Q: The target is bromoperoxidase-catalase from Janthinobacterium sp. AD80, possibly a single domain: MEDDFTQAGNLFRLMSEQAKQNLFDNLAGPLSQVRPETLQRQLGHFDQADAAYGAGVRAALAARGVVL

The starting binder is a nanobody: QVQLVESGGGLVQPGGSLRLSCVDSRSTFGLYTRNWYRQAPGKERELVAALFVNGTTVYADSVKGRFTISRDNAKNTVYLQMRDLKPEDTAVYYCNLQDLLNPGNSPWGQGTQVTVSS

Computed backbone of the complex, before any changes:
Amino acid sequence: MEDDFTQAGNLFRLMSEQAKQNLFDNLAGPLSQVRPETLQRQLGHFDQADAAYGAGVRAALAARGVVL
Amino acid sequence: QVQLVESGGGLVQPGGSLRLSCVDSRSTFGLYTRNWYRQAPGKERELVAALFVNGTTVYADSVKGRFTISRDNAKNTVYLQMRDLKPEDTAVYYCNLQDLLNPGNSPWGQGTQVTVSS
């Protein structure tokens, strides 16, 4: 088995665009409550899984008014 | 920590059916993709089925139309219903959760053996 980020990326890319958008929206709520240092680390993990994963979460956070 | 326990494997004749179960010891709603993988001797572990949070599913081409992944939220259980089993389906089947918030976290069960032979 590849590292856990490889699997996360592979499964993410299998999701429909609607499922991806729902994912980003569902993550943005809880993530808006974490401290900035934790948030930046977590965004890095999404990027490691897939660049579009990280980008989508960032966009959903921005839509909620979270300054990154 | 999430602990996963698979059951339901066994020996079955070609054309037969089995239902695999995977119990998650937690009774919480998390953002997880729920997966079944399998590994045959000498082969790499491969994705068999995935159940995404929005309820959509993906299947390996080799099992489409024969296998169904499902979940019982009340029992914290994920199922893999296998029909029309073939010798090529012989493998250890693993339950796996992909954490969508913490993508580096992907707990695995210990596996259950499925053997299809005439």

How does it sit?

A: Structures and binding outcomes here are all predictions from modeling, not measurements. Numbering is sequential along each chain.

The nanobody lies against helices. In CDR3, Leu100, Leu101 and Pro103 cover a hydrophobic surface including target Phe5, Leu23, Leu27 and Phe46. Binder Tyr37, Asn96, Gln98 and Ser106 hydrogen-bond to target Gln7, while CDR2's Phe52 rests on target Leu14 and Met15. Each trial is compared with the best design so far, the reference.

Q: With L31I+Q98E+P103L, does the binder become less sticky?

A: Yes, it is predicted to be much less sticky. Binder Ile31 trades target Asn26 for Pro30, and Leu103 adds target Ala8. Glu98 loses target Gln7 and Leu11. A charge may suit that partly nonpolar spot poorly, but no mutation is isolated.

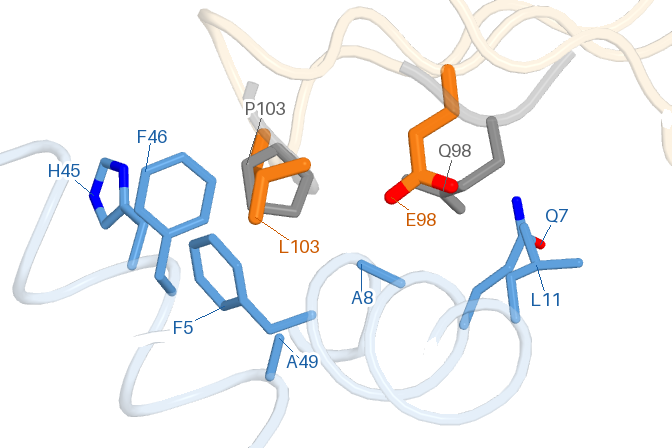
P103L and Q98E near target Phe5, Gln7 and Ala8, with old side chains gray, new ones orange and target residues blue. The close-ups each come from a single predicted structure, whose polar contacts are dashed; the text goes by what most predictions agree on, which may be fewer bonds.

Q: Is binding gained or reduced with N54D+T56S+P103L?

A: Gained, by prediction, making this the reference. Binder Asp54 still meets target Ala19, and position 56 still has no stable contact. Leu103 keeps target Phe5 and Phe46, exchanging His45 for Ala8 and Tyr53. Leucine's longer reach may fill this aromatic patch better, though it also appears in the first trial's loss.

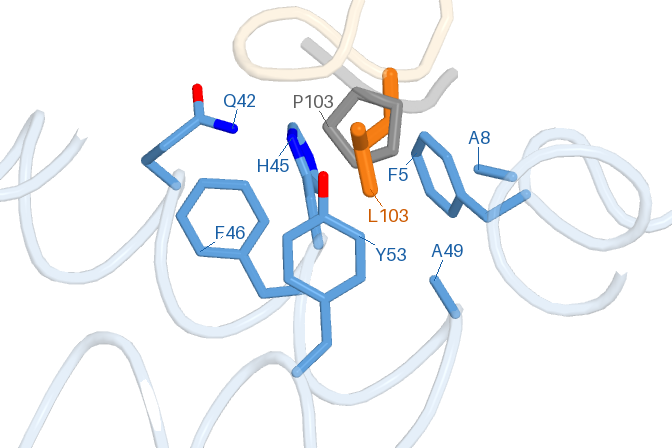
P103L among target Phe5, Ala8, Phe46 and Tyr53.

Q: Does A50F+L103I+G104L leave binding unchanged?

A: No, predicted binding drops sharply, with no reliable placement of the binder. Its small Ala50 and Gly104 only graze target Leu11 and Phe5 in the reference, so bulkier replacements may lack room.

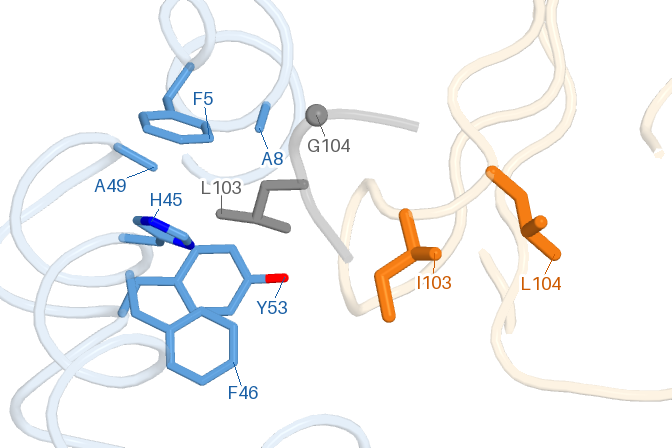
L103I and G104L, overlaid on the reference pose, near target Phe5 and Phe46.

Q: Does F52P+N96Q+L101G make the binder less sticky?

A: Yes, far less in the model, and its position is uncertain. Three contacts are at stake: Phe52 with target Met15, Asn96 with target Gln7, and Leu101 with target Leu27 and Leu31. Glycine has no side chain to replace that leucine packing.

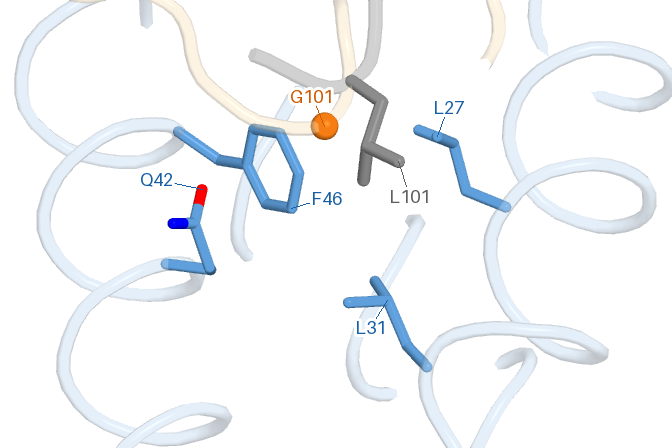
L101G beside target Leu27, Leu31 and Gln42.

Q: Is binding gained or reduced with T33N+D54T?

A: Greatly reduced, by prediction. Binder Asn33 loses threonine's contact with target Leu11, while Thr54 moves from target Ala19 to Asn22 and Leu23. Binder Gln98 also loses target Gln7 and Leu11, suggesting a wider shift.

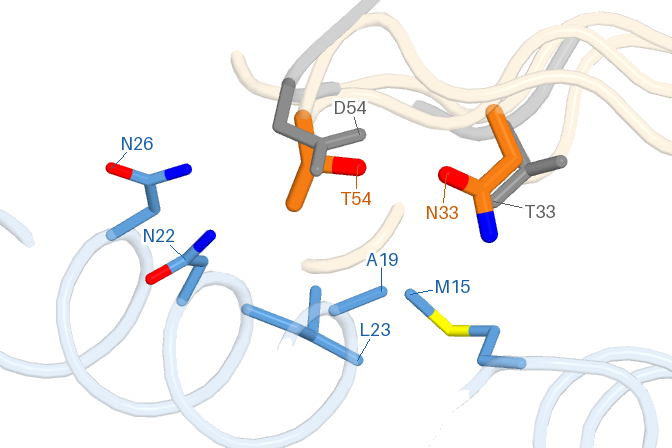
D54T and T33N near target Ala19, Asn22 and Leu23, with the old binder overlaid on the new pose.

Q: Does T33P+L101K+G104N leave binding unchanged?

A: No, expected binding falls steeply, and no dependable structure emerges. Lys101 puts a charge where leucine meets target Leu27 and Leu31, plausibly a costly burial. Pro33 may also distort CDR1.

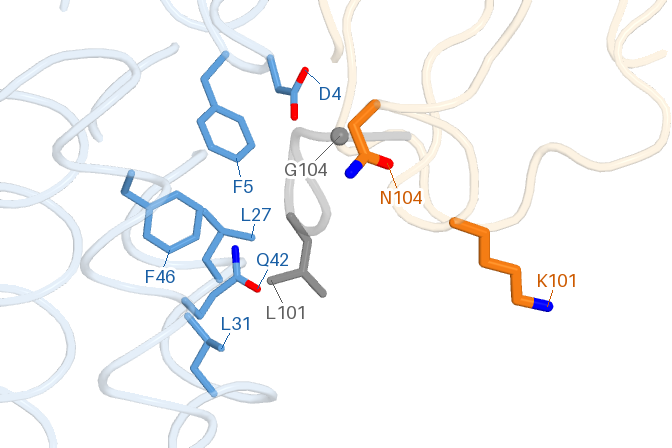
L101K and G104N, overlaid on the reference pose, near target Phe5, Leu27 and Leu31.

Q: With T33V+F52H+L103I, is the binder less sticky?

A: Yes, predicted binding is much weaker. Val33 loses target Leu11, His52 keeps target Met15 but loses Leu14, and Ile103 trades target Tyr53 for Asp4. Binder Asp54 gains a hydrogen bond to target Asn22, while Gln98 loses its own to target Gln7. Thinner hydrophobic packing is a plausible cause.

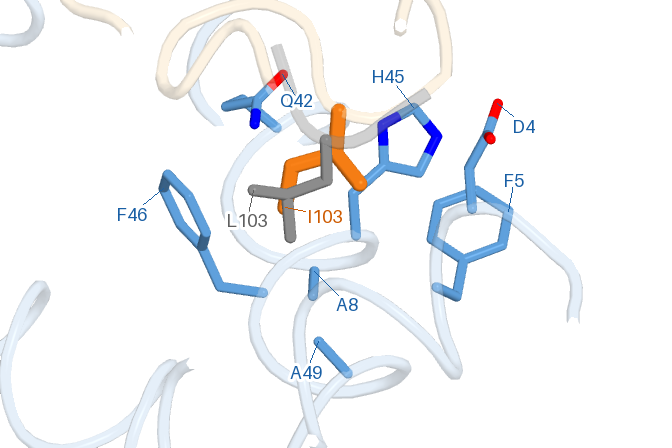
L103I beside target Asp4, Phe5 and Phe46.

Q: Is binding gained or reduced with D54N+N102D?

A: Neither; predicted binding is about the same, and the reference stays. Asn54 keeps target Ala19 and adds Asn22, while position 102 loses a faint touch on target Gln42. This hints that binder Asp54's charge matters little.

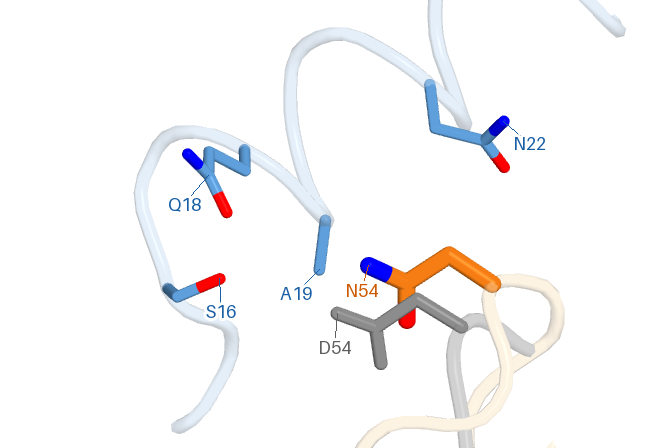
D54N beside target Ala19 and Asn22.

Q: Does N96P+L100I+L103N leave binding unchanged?

A: No, computed binding goes far down, leaving the pose unresolved. Proline cannot replace binder Asn96's hydrogen bond to target Gln7, and polar Asn103 seems ill suited to leucine's place among target Phe5, Phe46 and Tyr53.

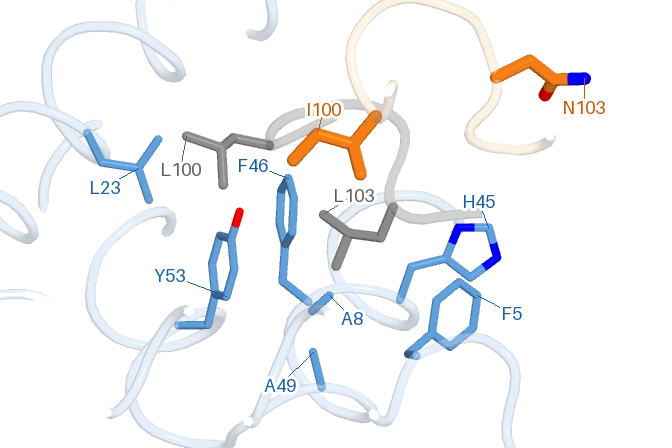
L100I and L103N, overlaid on the reference pose, near target Leu23, Phe46 and Tyr53.

Q: Does T33P+F52Y+L100F make the binder less sticky?

A: Yes, much less by prediction, with no trustworthy pose. In the reference, Leu100 touches target Leu23, and its backbone hydrogen-bonds to target Tyr53. A ring might crowd that arrangement, but binder Pro33 or Tyr52 could equally be responsible.

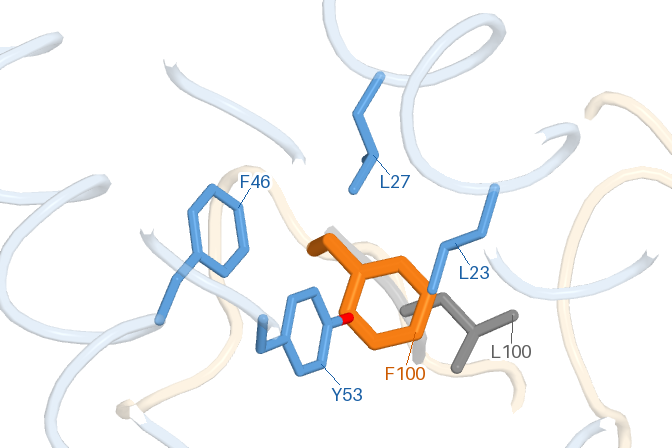
L100F among target Leu23, Leu27 and Tyr53.

Q: Is binding gained or reduced with L31F+D54F+S106T?

A: Sharply reduced in the model. Binder Phe31 loses target Leu27, and Thr106 swaps serine's hydrogen bond to target Gln7 for a backbone-mediated one to Asp4. Phe54 adds target Asn22 and Leu23, but that extra contact apparently fails to compensate.

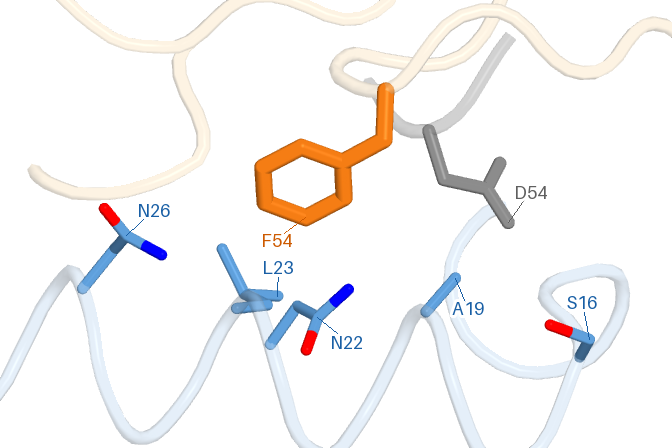
D54F against target Ala19, Asn22 and Leu23.

Q: Does T33Y+N96L+L101P leave binding unchanged?

A: No, predicted binding is far lower, and the binder cannot be placed with confidence. Leu96 lacks the amide that bonds to target Gln7. Pro101 may disrupt both leucine's packing and the backbone hydrogen bond to target Gln42.

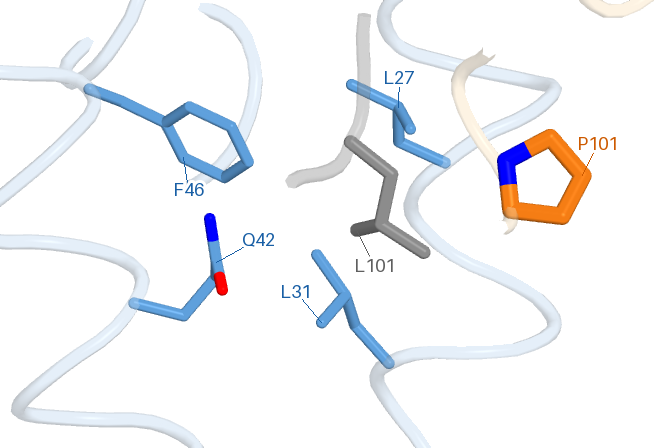
L101P, overlaid on the reference pose, near target Leu27, Leu31 and Gln42.

Q: With Q98F+N105S, does the binder become less sticky?

A: No, it is predicted to be stickier and becomes the reference. Phe98 gives up glutamine's hydrogen bond but lies along target Asp4, Gln7, Ala8 and Leu11, one face of a helix. Position 105, previously without stable contact, now brushes target Asp4 and Gln7. The ring's broad packing may outweigh the lost bond, though the two mutations are not separated.

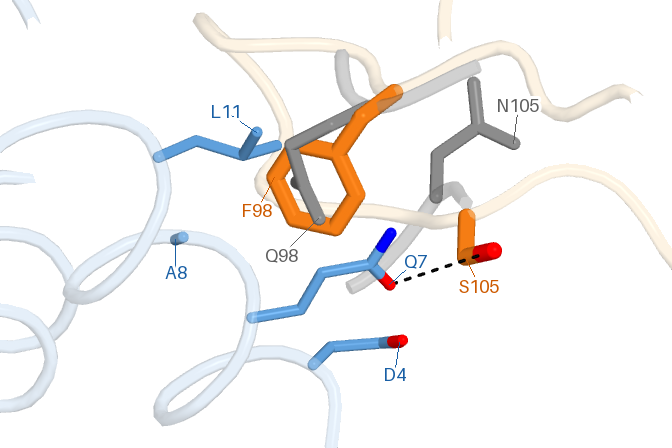
Q98F and N105S beside target Asp4, Gln7, Ala8 and Leu11.

Q: Is binding gained or reduced with T33S+N102R+G104R?

A: Gained, in the model, so this is the new reference. Ser33 and Arg104 only skim target Leu11 and Asp4, respectively, like their predecessors, and Arg102 loses a light touch on target Gln42. Binder Asn35 regains target Leu11, lost in the previous trial. The arginines might complement the target's acidic N-terminal stretch, but the contacts do not clearly explain the gain.

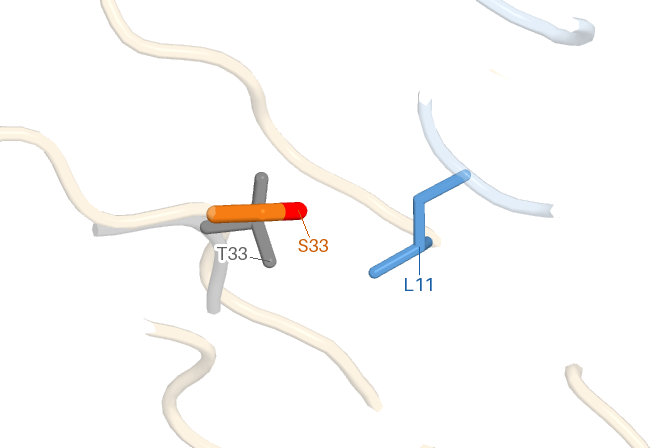
T33S beside target Leu11.

Q: Does L31Y+R104P+S105T leave binding unchanged?

A: No, expected binding drops heavily, without a reliable structure. In the current reference, Ser105 hydrogen-bonds to target Asp4 and Gln7, which a branched threonine or neighboring proline could upset. Binder Tyr31 may also fit poorly where leucine meets target Asn26 and Leu27.

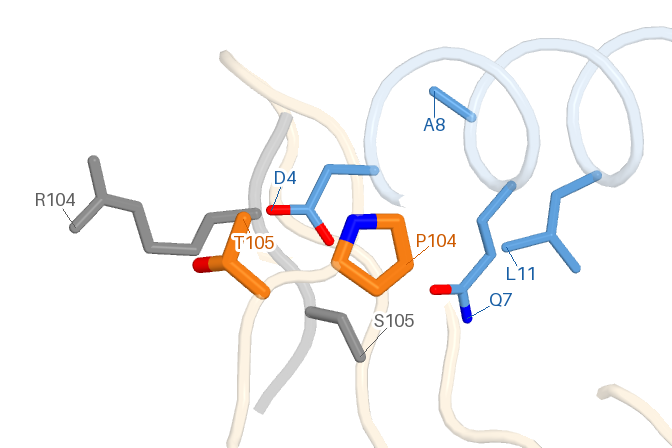
S105T and R104P, overlaid on the reference pose, near target Asp4 and Gln7.

Q: Does F52Q+L103Y+R104L make the binder less sticky?

A: Yes, far less by prediction, and the pose is uncertain. Gln52 removes the ring resting on target Met15, and Leu104 removes a charge near target Asp4. Tyr103 may be too large for leucine's place among target Phe5, His45, Phe46 and Tyr53.

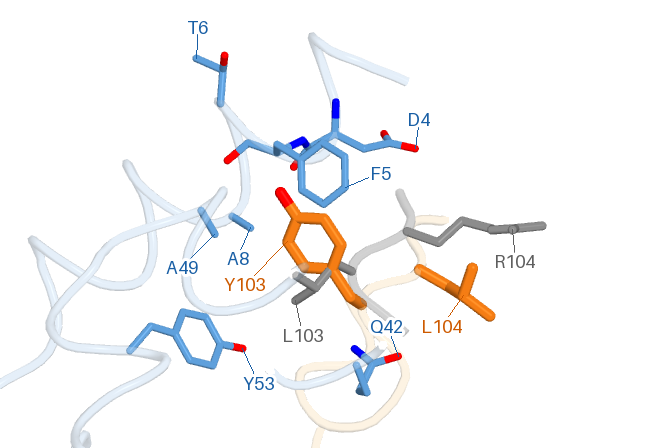
L103Y and R104L, overlaid on the reference pose, near target Asp4, Phe5 and Tyr53.

Q: Which design is best overall?

A: The one carrying T33S+N54D+T56S+Q98F+N102R+P103L+G104R+N105S, predicted to bind far better than the start: QVQLVESGGGLVQPGGSLRLSCVDSRSTFGLYSRNWYRQAPGKERELVAALFVDGSTVYADSVKGRFTISRDNAKNTVYLQMRDLKPEDTAVYYCNLFDLLRLRSSPWGQGTQVTVSS

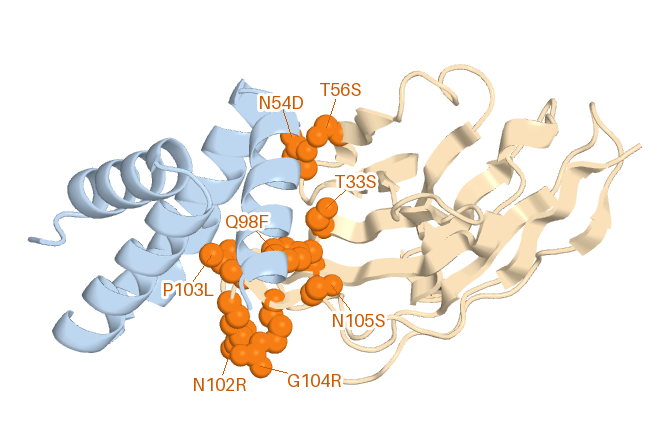
The final complex, target pale blue and binder pale orange, with side chains that differ from the start as orange spheres.

Q: What does this target want from a binder?

A: The predictions favor a hydrophobic CDR3: Phe98 along the target helix bearing Ala8 and Leu11, Leu100 and Leu101 against the target's leucines, and Leu103 in its aromatic patch. Binder Leu31 and Phe52 extend that packing, while polar Tyr37, Asn96 and Ser105 hydrogen-bond to target Gln7. At the edge, binder position 54 accepts aspartate or asparagine, and 102 and 104 accept arginine.

They disfavor variants that replace binder Leu31, Phe52, Asn96, Leu100 or Leu101, introduce proline around the interface, or put isoleucine, asparagine or tyrosine at 103. Because the mutations come in groups, each single-position preference remains an inference.